Q: The target is a haloacid dehalogenase from Verrucomicrobiota: MPPPIRAVIFDFDGLIVDTESTGYHTWREIFDQHGHELPLERYAQAVGTDFITGSYDPRRDLEQLTSREFDWDAVEMQRKTHENELRKHLQLLPGVADRLQEAATLGLRIAIASSSPRVWINSWMDQLGLHDHFHHISTVDDTGKVKPDPSLFLHAAEKLGVAPEEAVIFEDSLNGLRAAMAAGIRCIVAPGPMTRHLDFTGAWKRVSSLAEVSLRELI

The starting design is a 93-residue minibinder: GMREKIRELQKMSDEELFKLLKKHVEKHFPDDLDILDSYYFKSWLWDMVFEFKAHRDYLDNSDFSEEELQEKVDKFFEDLVGEVKTFIKRARQ

Folding the sequences together gives this model.
């Protein structure tokens, strides 16, 4: 029998807050302005990669579709300014607030483990008033490695003082699931719009949102 | 005081903040302007404008002392420099 759950570890981007859809929406607007559609699945190929090493670049895509040259500094200024305005209105994804409250009521240890930099995570803690909800936050700044490498989740479990078998991870991404599996930590996946088409074989459970999860039933 | 400086920063446009952050970074990484002028770095720096605004507004709405405000502002810029160092390291690999 597995030991009882004593900790929950949350991914951030796409799990606590949908930080990816604002990029898609602002790029779709750019494409629409030039008479072209940008399907979500086409854009979603970039999720989990940076544009330096990623296989999809919406700039090159639009240049090819339109046969035009663009002032990308000017376009990016307008797009990112609008994206930043959209970000001001983002809220916790469904069920997240309830799961944080439930975890606290049950006396569980609570962490974030994210491939994003600490400054990014802290900005969301600042905006959403979440600083007091987590016992620990692990970021790429702590480990120097990103998902699918297990180091972020192992670091979080270590800082919470629990064995991997005593934790549950909430994730929305394939790289996150792979990191959880490599860490030996049970993973519940709640895929978002950018990831729901992917194969999450190996997840302990798959749900449509954290509203479908009961931590009390898992301990 | 520091709270007054934070409120002056609240008057700046996103473009003005971008330029302020870029100048700060250029001062710390003068040998890396080729990377700092790249599309990818500038796109990433726009995310730092969001992060700065979120932190600035959080601090203005806080009950932190002037000393605490100074410490938190200094920490933000230390973290920014650290993130840029990491970005540059990846870009040169």
């Amino acid at each position: 029998m597995p030991p009882p759950i004593r900790a929950v570890i949350f991914d951030f981007d796409g799990l606590i807050v949908d930080t990816e859809s604002t990029g898609y929406h602002t790029w779709r607007e750019i494409f629409d302005q030039h008479g072209h559609e940008l399907p979500l699945e086409r854009y979603a190929q970039a999720v989990g990669t940076d544009f330096i090493t990623g296989s999809y670049d919406p700039r090159r895509d639009l240049e090819q579709l339109t046969s035009r040259e663009f002032d990308w500094d000017a376009v990016e200024m307008q797009r990112k300014t609008h994206e930043n305005e959209l970000r001001k209105h983002l809220q916790l994804l469904p069920g997240v607030a309830d799961r944080l409250q439930e975890a606290a009521t049950l006396g569980l240890r609570i962490a974030i483990a994210s491939s994003s930099p600490r400054v990014w995570i802290n900005s969301w803690m600042d905006q959403l008033g979440l600083h007091d909800h987590f016992h620990h936050i692990s970021t790429v700044d702590d480990t120097g490695k990103v998902k699918p490498d297990p180091s972020l989740f192992l670091h979080a479990a270590e800082k919470l003082g629990v064995a991997p078998e005593e934790a549950v991870i909430f994730e929305d991404s394939l790289n996150g699931l792979r990191a959880a599996m490599a860490a030996g930590i049970r993973c519940i996946v709640a895929p978002g719009p950018m990831t729901r088409h992917l194969d999450f074989t190996g997840a302990w459970k798959r749900v449509s949102s954290l509203a479908e999860v009961s931590l009390r039933e898992l301990i | 005081g520091m709270r007054e400086k934070i409120r002056e920063l609240q008057k700046m446009s996103d473009e003005e903040l971008f330029k302020l952050l870029k100048k700060h970074v250029e001062k710390h990484f003068p040998d890396d302007l080729d990377i700092l002028d790249s599309y990818y770095f500038k796109s990433w720096l726009w995310d730092m404008v969001f992060e700065f605004k979120a932190h600035r507004d959080y601090l203005d709405n806080s009950d932190f002392s002037e000393e605490e405000l100074q410490e938190k502002v200094d920490k933000f810029f230390e973290d920014l420099v650290g993130e840029v160092k990491t970005f540059i390291k990846r870009a040169r690999q």

Where do they meet?

A: Binder helix 4 lies across two mostly helical stretches of the target, W72 to K88 and P117 to H131, which mix charged side chains with tryptophans. Binder helices 2 and 5 add further contacts. All structures and outcomes here come from computation, not experiment.

Q: What does the binder change Y39W, in helix 4, do?

A: It ranks better and becomes the working design. Tyrosine rests against target R59, W72 and E76, hydrogen bonding to E76. Tryptophan keeps those neighbours, bonds to the W72 backbone instead and reaches target W27, so its larger ring may fill this aromatic patch better.

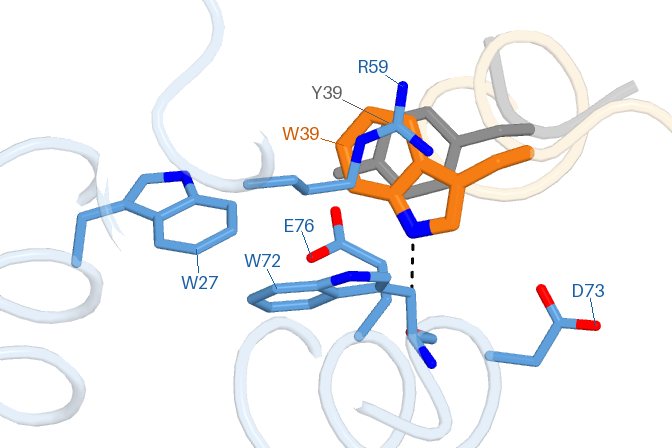
Y39W near target W27, R59, W72 and E76, with the old side chain gray, the new one orange and target residues blue. Each close-up shows one of several predicted models, with close polar atoms joined by dashes; the text counts only contacts that most of the models share.

Q: And F50N, further along that helix?

A: Predicted binding is far weaker. Phenylalanine lies among target N84, R87, W120, W124 and Q127, whereas asparagine retains only N84, and nearby binder residues lose contacts too. A small polar group probably cannot replace the ring's buried surface.

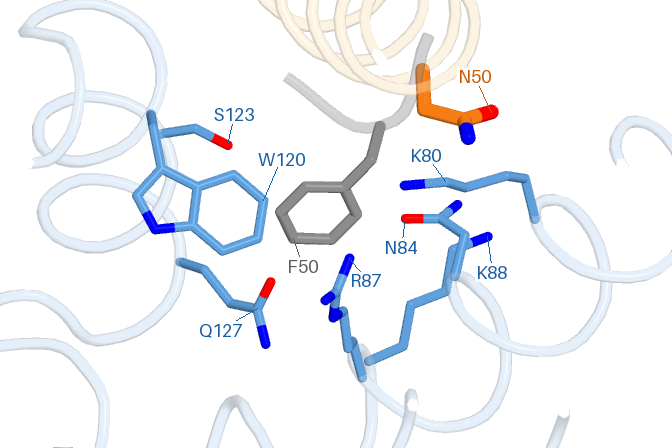
F50N beside target N84, R87, W120 and Q127.

Q: How does W39K fare?

A: It ranks worse. Lysine touches only target R59, giving up W27, W72 and E76. The likely costs are the lost ring and a positive charge beside arginine.

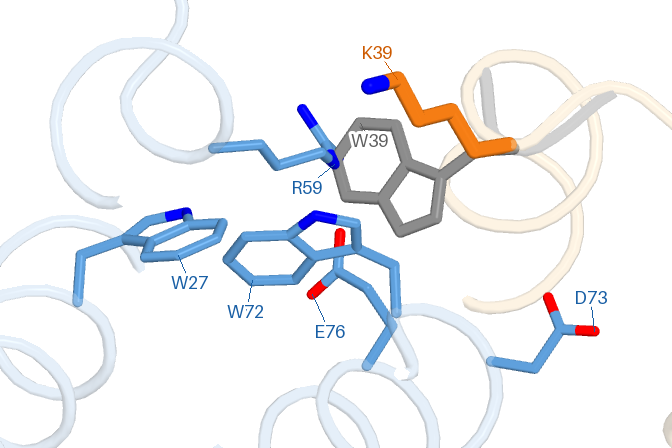
W39K with target W27, R59, W72 and E76.

Q: What about S43D, also in helix 4?

A: It is predicted to destabilize the complex greatly. Serine hydrogen bonds to target E76. Aspartate forms salt bridges with target R79 and K80, but puts a negative charge beside E76, while binder W39 loses target W27 and W72. Those costs appear to outweigh the new bridges.

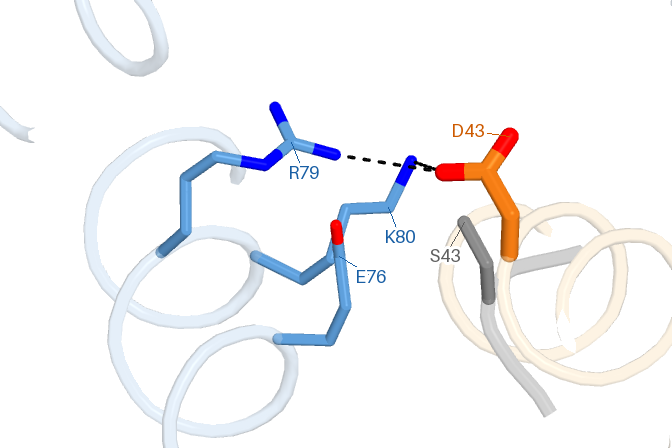
S43D among target E76, R79 and K80.

Q: What happens with W39F?

A: It ranks about the same, so W39 stays. Phenylalanine still meets target R59, W72 and E76, without the W27 contact or the backbone hydrogen bond. An aromatic ring seems to matter most, though the contacts do not explain why phenylalanine matches tryptophan when tyrosine falls short.

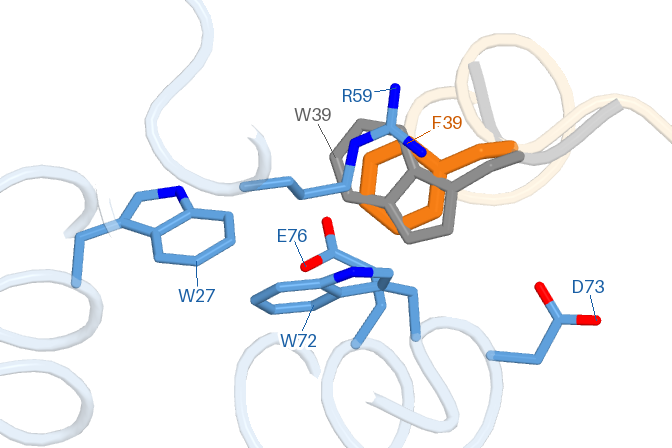
W39F near target W27, R59, W72 and E76.

Q: And E83A, in binder helix 5?

A: This candidate is superior by the score and is carried forward. Glutamate touches target P117 and V119, and alanine only P117. In the starting model the glutamate also sits near target D141, so relief of charge repulsion is plausible. Contacts shift around binder D47 and F50 as well, leaving the cause uncertain.

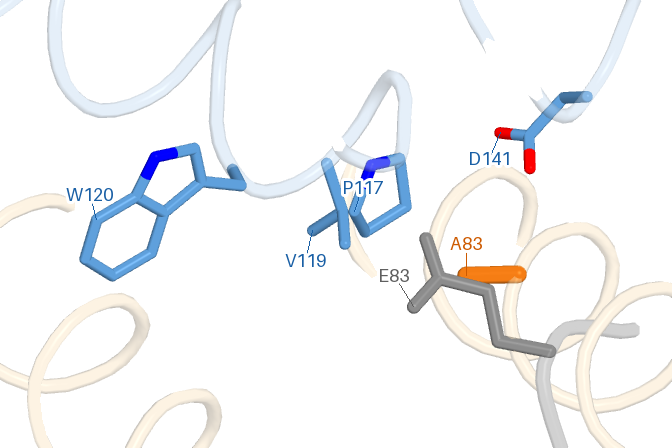
Binder E83A beside target P117, V119 and D141.

Q: Back in helix 4, what does D47F do?

A: It ranks far worse. Aspartate forms salt bridges with target K80 and R87, despite the target's own E83 nearby. Phenylalanine contacts all of these and target W120, but cannot pair with the positive charges, which probably explains the drop.

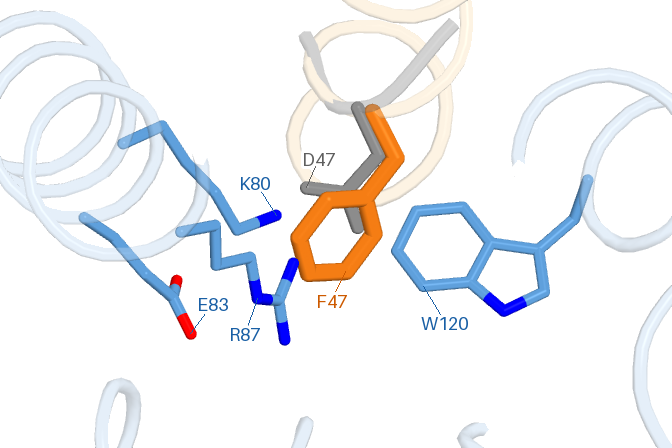
D47F among target K80, E83, R87 and W120.

Q: And D47L?

A: Predicted binding is again far weaker. Leucine preserves aspartate's contacts with target K80 and W120 but loses the salt bridges. Its shape is similar, which points to charge as the missing property.

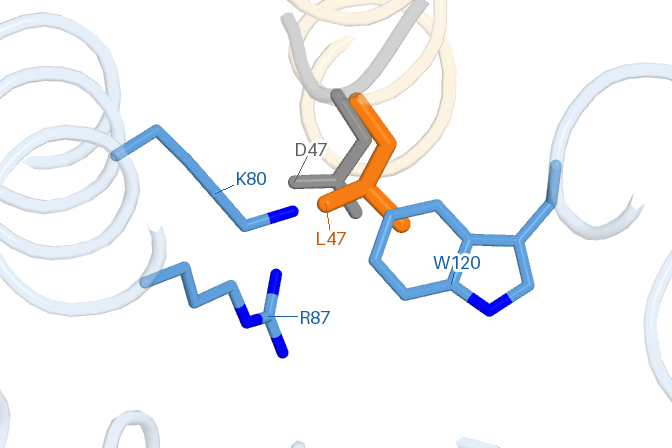
D47L with target K80, R87 and W120.

Q: How does A83H compare?

A: It is about level by the score, and alanine stays. Histidine keeps the contact with target P117 and adds a hydrogen bond to D141, for no clear gain. Since both residues serve, removing glutamate may matter more than making this position small.

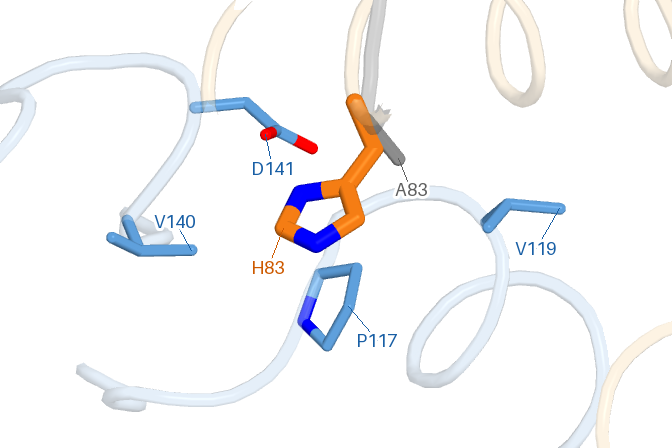
A83H near target P117, V140 and D141.

Q: What about D47W?

A: It is inferior by the score. Tryptophan spreads over target K80, E83, N84, R87 and W120, with no salt bridges. That broad contact may partly offset the lost charge, as the penalty is smaller than for phenylalanine or leucine.

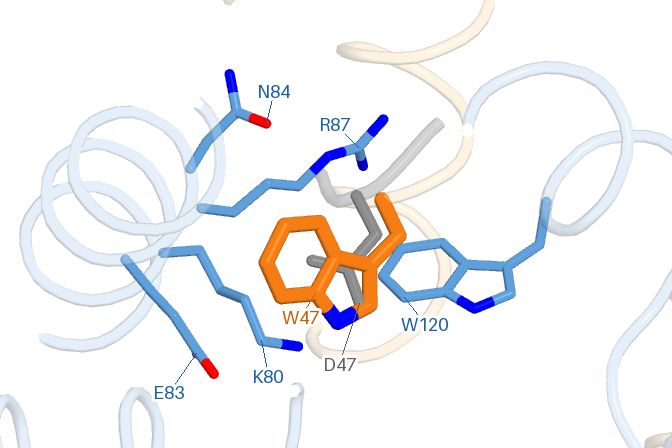
D47W beside target K80, E83, N84, R87 and W120.

Q: What does Y40W do in helix 4?

A: Predicted binding is essentially unchanged, so Y40 remains. Tyrosine leans on target F51, and tryptophan touches both F51 and D57. The extra ring surface brings no evident benefit.

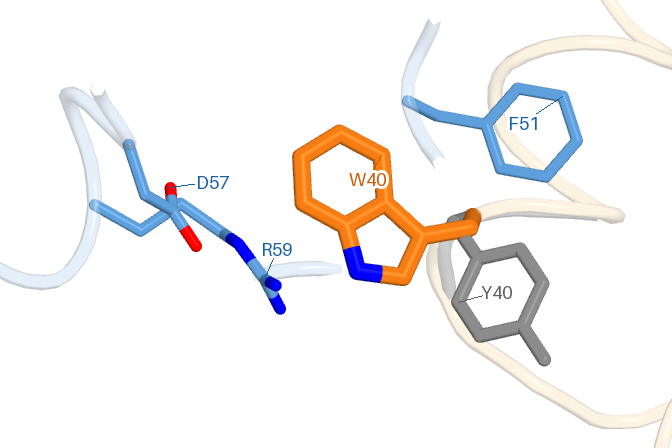
Y40W with target F51, D57 and R59.

Q: And S43V?

A: It is predicted to destabilize the complex. Valine still touches target E76 but lacks the hydroxyl that bonds to it. Binder W39 also loses target W27 and its bond to the W72 backbone, suggesting that the branched side chain disturbs its neighbour.

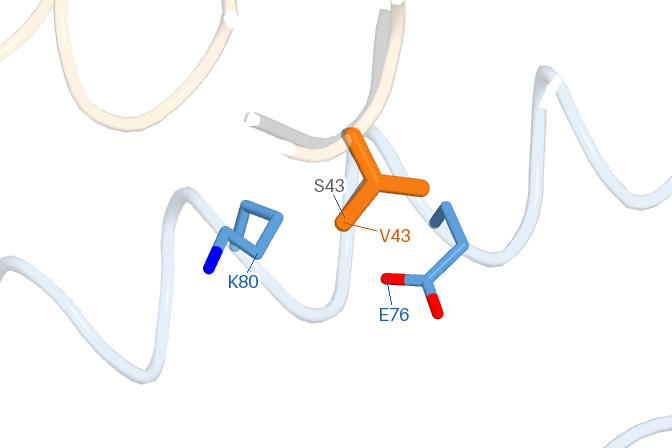
S43V next to target E76 and K80.

Q: Over in binder helix 2, how does D14Q fare?

A: It ranks about the same and is not kept. Aspartate only grazes target T81, while glutamine hydrogen bonds to it. At the interface edge, such a bond may be worth little more than one to water.

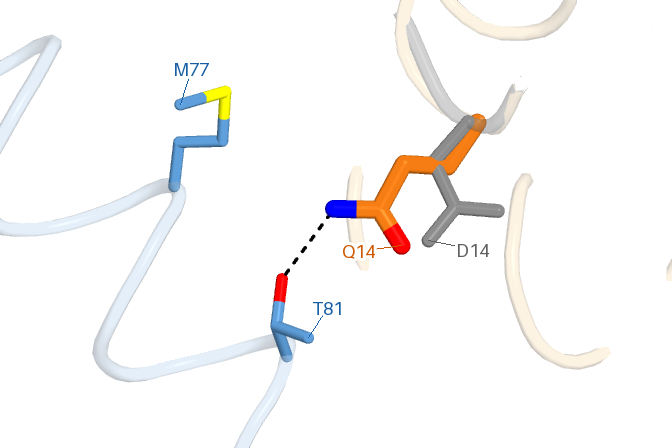
D14Q near target M77 and T81.

Q: And D14N?

A: This candidate is also level by the score, so D14 stays. Asparagine, like aspartate, just brushes target T81, suggesting that charge matters little here.

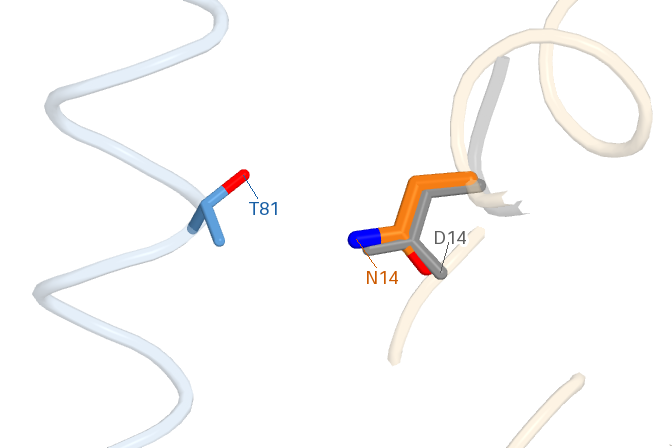
D14N beside target T81.

Q: What happens with E51A, in helix 4?

A: It is predicted to stabilize the complex and joins the working design. Glutamate lies against target W120 and hydrogen bonds to S123 and Q127, whereas alanine scarcely reaches V119 and S123. Meanwhile binder F50 trades target K80 and T81 for R87 and W120, and binder W46 regains a backbone hydrogen bond to target N84. Removing a long charged side chain may let these neighbours settle better.

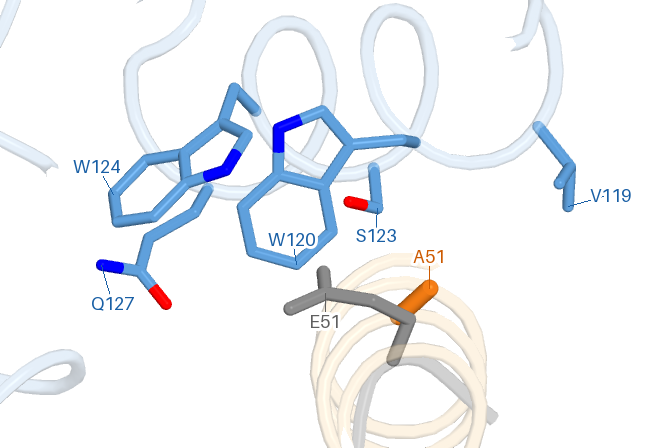
E51A among target V119, W120, S123 and Q127.

Q: And D79Y, in binder helix 5?

A: Predicted binding hardly moves, and aspartate stays. Either side chain rests on target R118 and V119, so the ring finds no new partner, while binder T86 loses its packing against target V140.

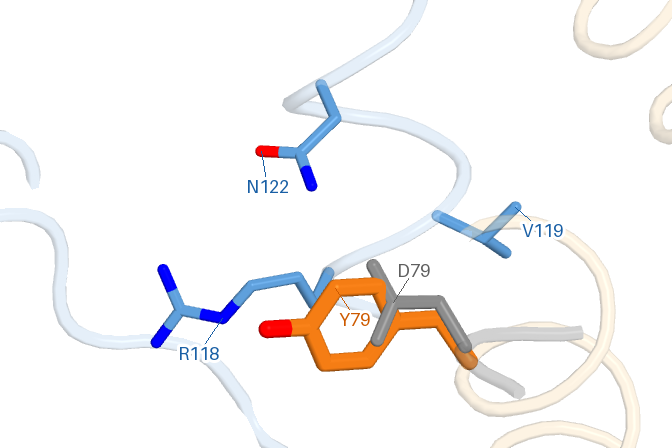
D79Y with target R118, V119 and N122.

Q: Which design is best overall?

A: The one carrying Y39W, E83A and E51A. It ranks far better than the start, and its interface is predicted with confidence.

Its sequence is: GMREKIRELQKMSDEELFKLLKKHVEKHFPDDLDILDSWYFKSWLWDMVFAFKAHRDYLDNSDFSEEELQEKVDKFFEDLVGAVKTFIKRARQ

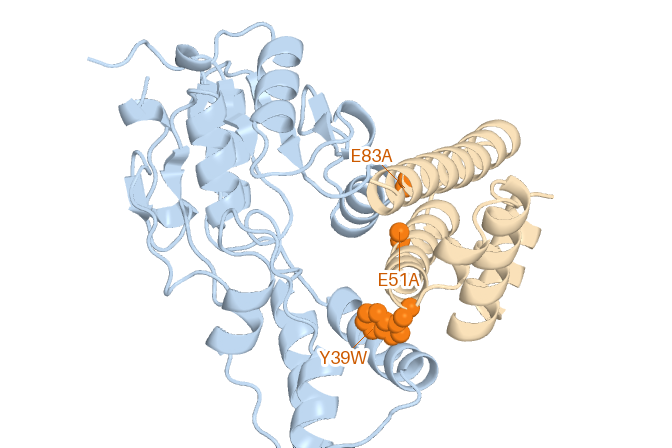
The whole final complex, with the target pale blue, the binder pale orange and the side chains changed by Y39W, E83A and E51A as orange spheres.

Q: What does this target want from a binder?

A: The predictions favor an interface carried by binder helix 4. Position 39 suits tryptophan or phenylalanine against target R59, W72 and E76. Position 43 suits a small hydrogen-bond donor, serine, facing target E76. Position 47 favors aspartate, paired with target K80 and R87, and position 50 a phenylalanine ring against target W120 and W124. Binder K42, W46 and H55 also engage the target, at D73, M77 and D126 respectively, though no candidate tests them.

The predictions favor alanine over glutamate at binder position 51, and alanine or histidine at 83, while positions 14, 40 and 79 are indifferent to the changes tried. They argue against lysine at binder position 39, aspartate or valine at 43, hydrophobic replacements at 47 and asparagine at 50. On this surface, added contacts appear to count for less than matching the local charges and keeping the aromatic anchors seated.